The target is a PH domain-containing protein from Pseudonocardia, and the sequence used may be just one domain of it.

Target sequence: MAWWRRSGPDLSEFTREGLLHQETVGGTITYRHYRAPGRSSSWAKELRRWTVILTQRRFTVLGPHGPVVDVPWTDRRFATLDIGLDGEKLLIVVDVSAFSADASGRVEVRARCADSAALLGMVRSLQRHVS

Its binding site lay mostly on beta strands, and a 64-residue minibinder was modelled against it.

Starting binder: NYTKDEAEDIKDRIEDALKQDPDNQNVSVSVIEDDGDYSVRVAAGPSNESQRPRLDALLDALEQ

A model of the two together, with the target as the first chain:
Amino acid sequence: MAWWRRSGPDLSEFTREGLLHQETVGGTITYRHYRAPGRSSSWAKELRRWTVILTQRRFTVLGPHGPVVDVPWTDRRFATLDIGLDGEKLLIVVDVSAFSADASGRVEVRARCADSAALLGMVRSLQRHVS
Amino acid sequence: NYTKDEAEDIKDRIEDALKQDPDNQNVSVSVIEDDGDYSVRVAAGPSNESQRPRLDALLDALEQ
Repeated sequence: MAWWRRSGPDLSEFTREGLLHQETVGGTITYRHYRAPGRSSSWAKELRRWTVILTQRRFTVLGPHGPVVDVPWTDRRFATLDIGLDGEKLLIVVDVSAFSADASGRVEVRARCADSAALLGMVRSLQRHVS
Repeated sequence: NYTKDEAEDIKDRIEDALKQDPDNQNVSVSVIEDDGDYSVRVAAGPSNESQRPRLDALLDALEQ
């Protein structure tokens, strides 16, 4: 079971929050030294489709089982995310233990957005409101 | 988030590419199903650590 397997907000909630960006793209998730109840992996990579969503309240990346990233701009754990670029992909590096009491490891989410650099700029601008 | 047919095609393509290098024999490829959504997982244990950069490059090339 993945550490983020839970219900997340739906589309109407994102719209109510002030939707700024929504994009469905291909990408991957890489698990490094991952440990969770019922699953551990030294290394694994999954090919996924992501929906990347920015609202006035949060940064969200949705997968098929719910959000893999779902962090309000005001959440103190936002600072534990390392968000940048890997070539033309948006890269989000997650310390799993910052978001889960019973899982650990490093997870790398990559999304091939149409303009990942522009999207990263939006994320950093929105994050600046909090810091 | 793939259909079953899409995921099986991706898995077949990954498996075909892995055959090119016998060092990949302990690399597993599987289709993962959950509630009608499908994805493809490639897993390598500690014994495959030296192959991970090549696996990353392979999967990046096939992602398109």

At the center of the site ran a target strand carrying W43, K45, E46, L47, R48 and R49. The binder's second strand paired with it through backbone hydrogen bonds, with the second helix lying alongside. All structures and binding effects described here were computed by a prediction model, not measured in a laboratory. Each round made one change to the template, meaning the best design so far.

Round 1 made L59Y in the binder's second helix, after which the binder was predicted to hold the target about as tightly as the template did. Leucine had rested against target K45 and L47. Tyrosine kept both, reached target T28 and hydrogen bonded to the K45 backbone. Binder E63, however, lost bonds to target G27 and K89, perhaps offsetting those gains. Leucine stayed.

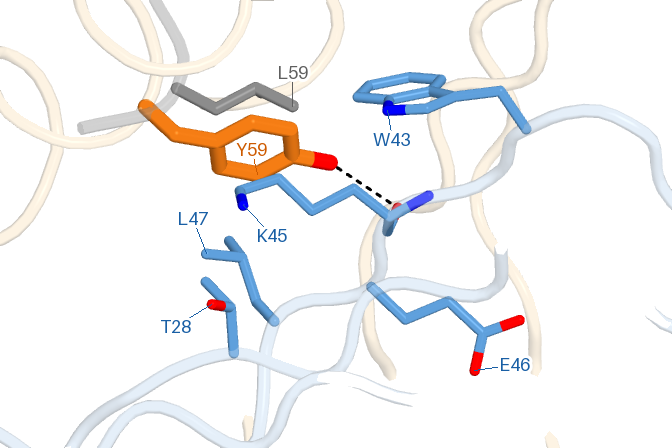
L59Y is shown with the old side chain in gray, the new one in orange, and target T28, W43, K45, E46 and L47 in blue. In every panel, a dashed line is a polar contact in that particular model; the text goes by what most predictions agree on, which may be fewer bonds.

In round 2, I10L in the first helix was predicted to favor complex formation. Isoleucine had only grazed target L47, whereas leucine settled against it. The two are the same size, but leucine branches farther from the backbone, which probably brought its bulk within reach of this hydrophobic partner. I10L joined the template.

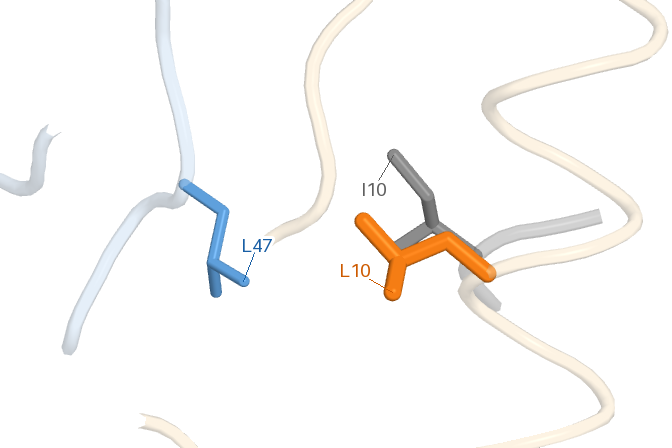
I10L is shown beside target L47.

Round 3 tried Y2D in the binder's opening loop, and the modelled mutant looked like a step backward. Tyrosine had lain across target L47, R48 and R49, while aspartate merely brushed R49. Binder N1 and E6 also lost their bonds to R49. An acid might seem suited to two arginines, but their long side chains also offer surface that a ring can cover. The change was dropped.

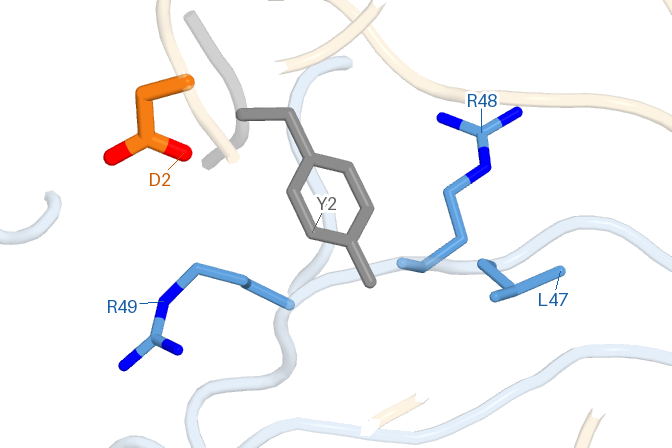
Y2D is shown with target L47, R48 and R49.

Round 4 brought D37N in the second strand, and predicted binding moved upward. Aspartate had touched target P64 and H65. Asparagine stayed against P64 and hydrogen bonded to its backbone, plausibly because an amide can donate a hydrogen bond where a carboxylate cannot. Binder S39 also gained hydrogen bonds to target E46 and H65. D37N was carried forward.

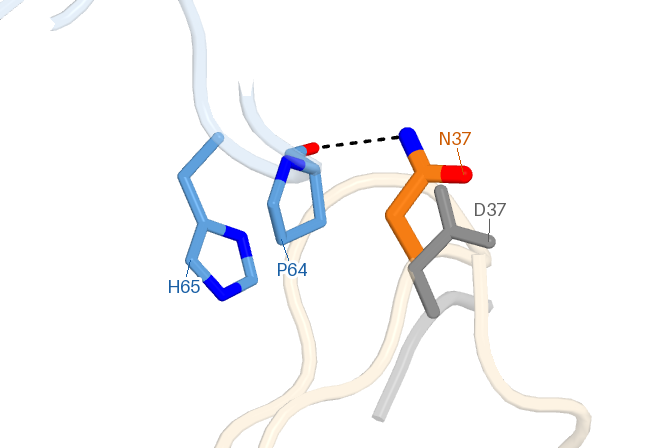
D37N is shown with target P64 and H65.

After D5A in round 5, the binder was expected to grip about as firmly as the template. Neither residue at this first-helix position made a steady contact with the target, so there was apparently little to gain or lose. The template kept D5.

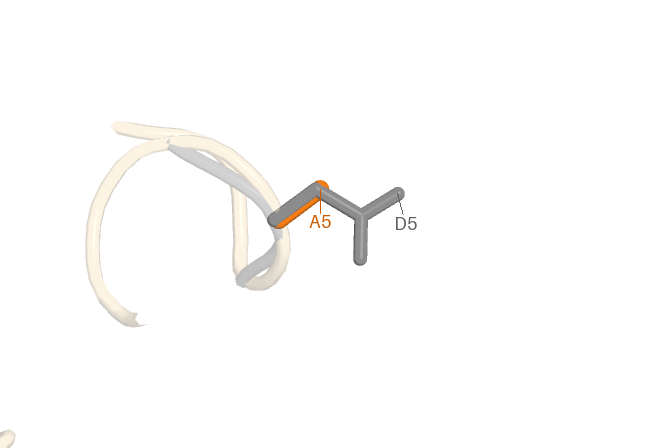
D5A is shown with no target residue near enough to draw.

In round 6, R52Y in the second helix strongly favored complex formation in the prediction. Arginine had leaned on target W43, and tyrosine lay against both W43 and S42. Binder D56 gained a hydrogen bond to W43 and close contact with it and target K45, although binder D60 lost salt bridges to target K89 and R112. A neutral aromatic ring probably suited a tryptophan in positively charged surroundings better than arginine did. R52Y entered the template.

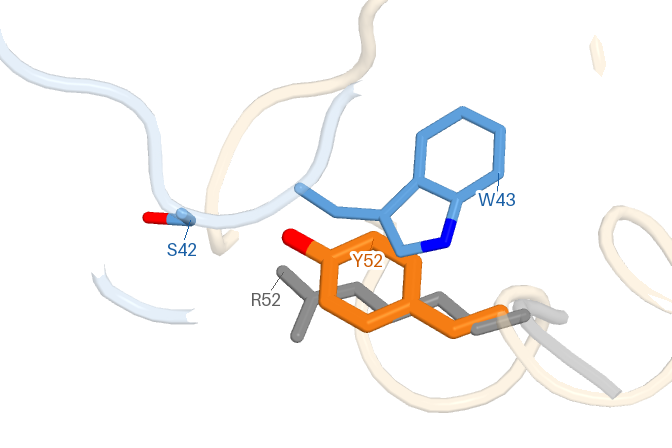
R52Y is shown with target S42 and W43.

Round 7 put A44L in the binder's second strand, and frankly the prediction looked like a large step backward. Leucine kept alanine's backbone hydrogen bond and contact with target W43. Around it, though, binder P46 and Y52 came off target S42, and binder D56 lost its hydrogen bond to W43. The extra bulk seems to have disturbed a snug corner, and alanine stayed.

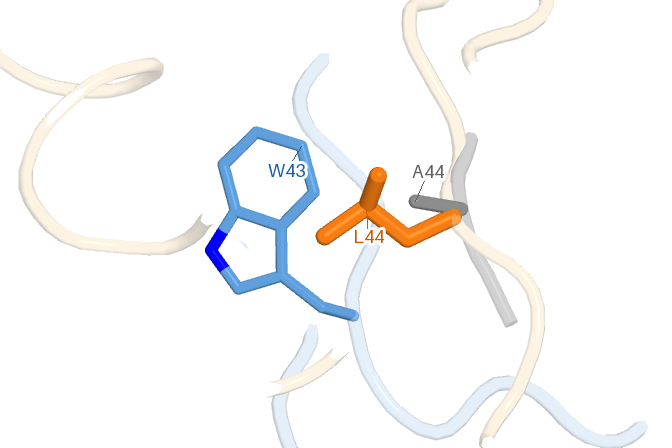
A44L is shown beside target W43.

With Y2E in round 8, the direction of predicted binding was downward. Glutamate reached target R49 but gave up tyrosine's contacts with L47 and R48, and binder N1 and E6 again lost their bonds to R49. Both acids had now fallen short, suggesting that coverage mattered more here than opposite charge. Y2 was retained.

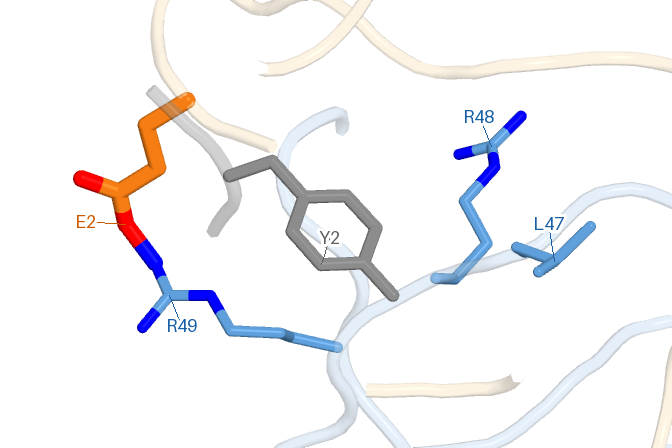
Y2E is shown with target L47, R48 and R49.

After A44W in round 9, the modelled binder held on far more loosely than the template. Tryptophan preserved the backbone pairing and contact with target W43, but binder V42 lost touch with W43, and binder P46 and Y52 left target S42. Crowding was again the likely cause, and the change was discarded.

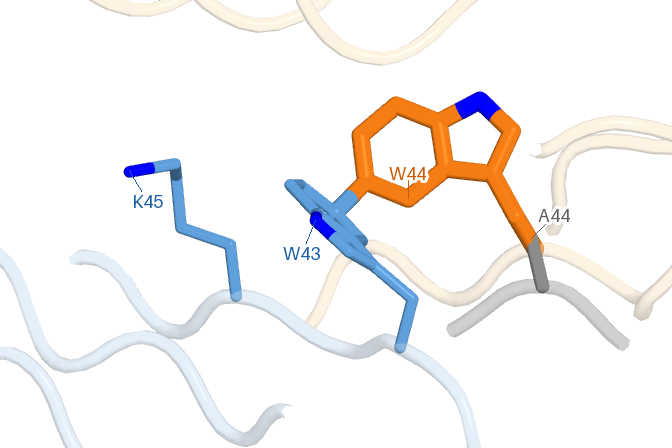
A44W is shown with target W43 and K45.

Round 10 tested A43M, which was predicted to leave complex formation unaffected. Alanine had skimmed target W43 and A44, and methionine added only a faint touch on target S41. Neighboring side chains on a strand point opposite ways, which may explain why binder position 43 accepted bulk when 44 did not. The template was unchanged.

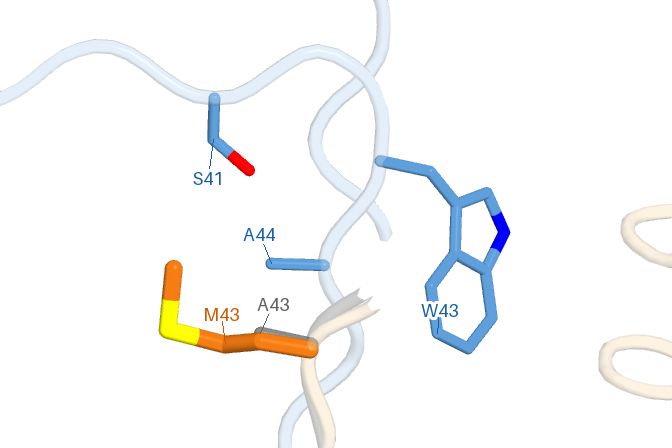
A43M is shown with target S41, W43 and A44.

Round 11 made E63Q in the binder's closing loop, and the computed result looked like a wash. Glutamate had formed salt bridges with target K89 and R112, hydrogen bonded to the G27 backbone, and touched G27, T28 and L47. Glutamine only grazed R112, while binder D60 gained a backbone hydrogen bond to that residue. The contacts do not explain why so much loss cost so little. E63 remained.

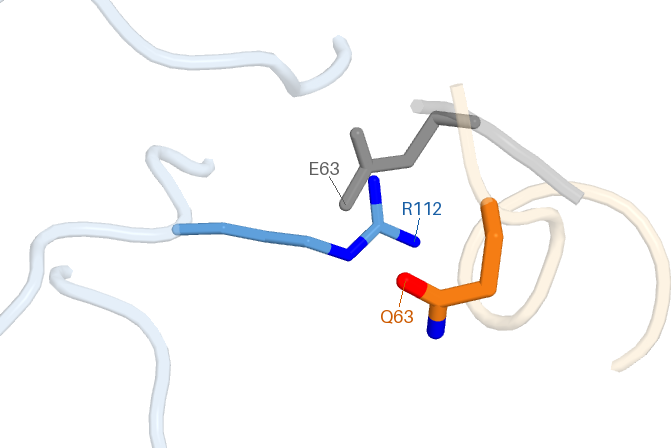
E63Q is shown near target R112, with the old binder overlaid on the new pose.

Round 12 introduced E6R in the first helix, and predicted binding showed no clear shift. A salt bridge with target R49 gave way to two positive charges close together, and binder N1 lost its backbone hydrogen bond to R49. Tolerance of this reversal suggested that the bridge contributed little. The change was not adopted.

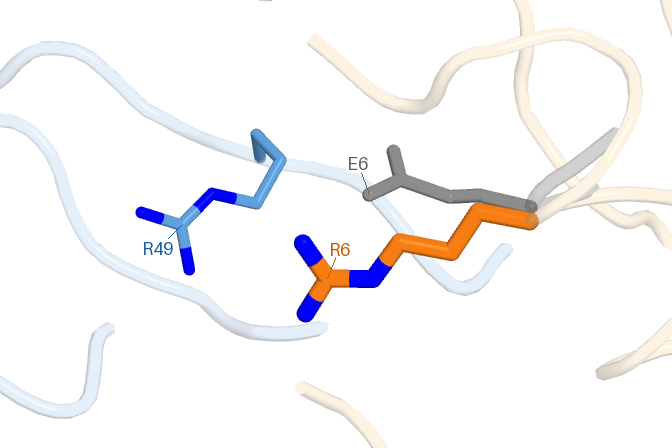
E6R is shown beside target R49.

After Y38H in round 13, the binder's predicted hold was about the same as the template's. Tyrosine and histidine at this second-strand position both made only glancing contact with target P64, so the smaller ring probably altered little at the interface. Y38 stayed.

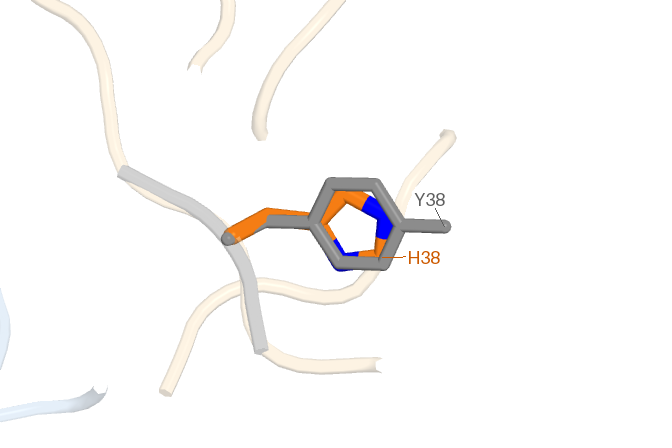
Y38H is shown with no target residue close enough to include.

In round 14, Y38F likely left complex formation unaffected, according to the model. Phenylalanine lightly touched target H65 as well as P64. Tyrosine's hydroxyl had made no bond to the target, so its removal presumably cost little. The template stood.

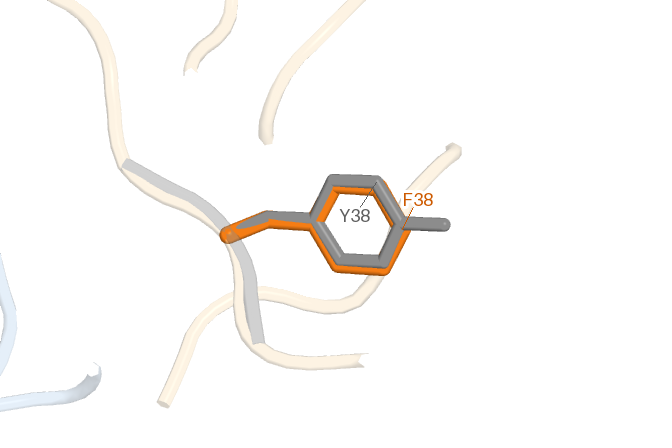
Y38F is shown with no target residue in drawing range.

Round 15 tried E6M, and honestly the modelled mutant looked no better or worse. Methionine made no lasting target contact, so the salt bridge to target R49 disappeared, as did binder N1's hydrogen bond to it. This agreed with E6R in suggesting a dispensable bridge. E6 was left in place.

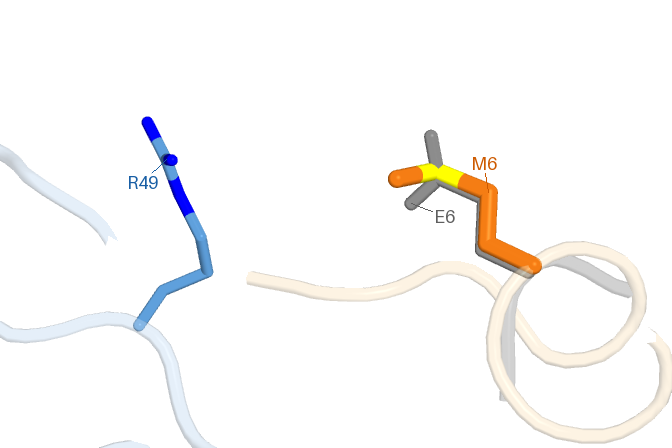
E6M is shown beside target R49.

With A44Y in round 16, predicted binding went sharply downward. Tyrosine scarcely reached target W43 and lost alanine's backbone hydrogen bond to it. Binder Y2, V42 and P46 also lost contact with target L47, W43 and S42, respectively. As with leucine and tryptophan, binder D60 regained salt bridges to target K89 and R112 without rescuing the design. All three results pointed to a lack of room, and alanine was kept.

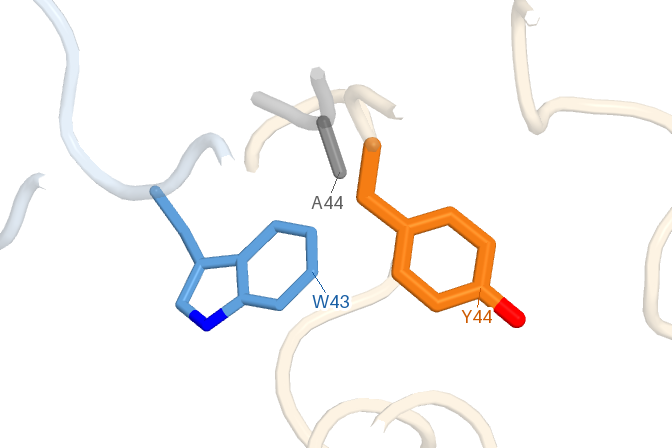
A44Y is shown beside target W43.

After D56N in the second helix in round 17, the binder was predicted to hold on more loosely than the template. Aspartate had formed salt bridges with target R32 and K45 and a hydrogen bond with W43. Asparagine still touched W43 and hydrogen bonded to K45, but lost those other bonds. Because the two residues are so alike in shape, the missing charge was the probable cause. D56 stayed.

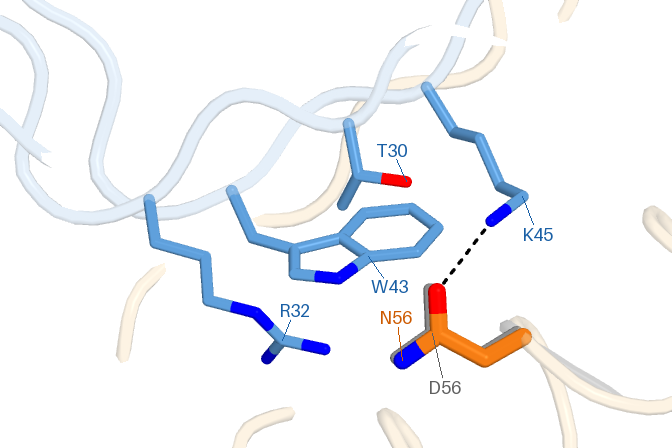
D56N is shown with target T30, R32, W43 and K45.

The best design overall carried I10L, D37N and R52Y. It was predicted to bind far better than the starting binder, with a confidently modelled interface.

Final binder: NYTKDEAEDLKDRIEDALKQDPDNQNVSVSVIEDDGNYSVRVAAGPSNESQYPRLDALLDALEQ

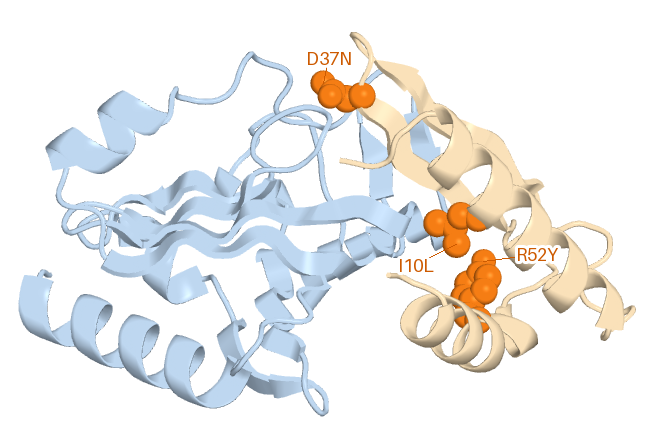
The final complex is shown with the target in pale blue, the binder in pale orange, and side chains that differ from the start as orange spheres.

For this target, the predictions favor a binder whose V40, V42 and A44 pair backbone to backbone with target L47, K45 and W43. Around that pairing, they favor tyrosine at binder position 52 against target W43 and S42, leucine at 10 against target L47, and tyrosine at 2 across target L47 to R49. They also prefer a negative charge at binder position 56 for target R32 and K45, and an amide at 37 for the backbone of target P64. Binder positions 5, 6, 38, 43, 59 and 63 tolerated the changes tried without clear gain. The predictions argue against replacing the ring at binder position 2 with an acid, neutralizing 56 and, above all, putting a bulky side chain in place of alanine at 44.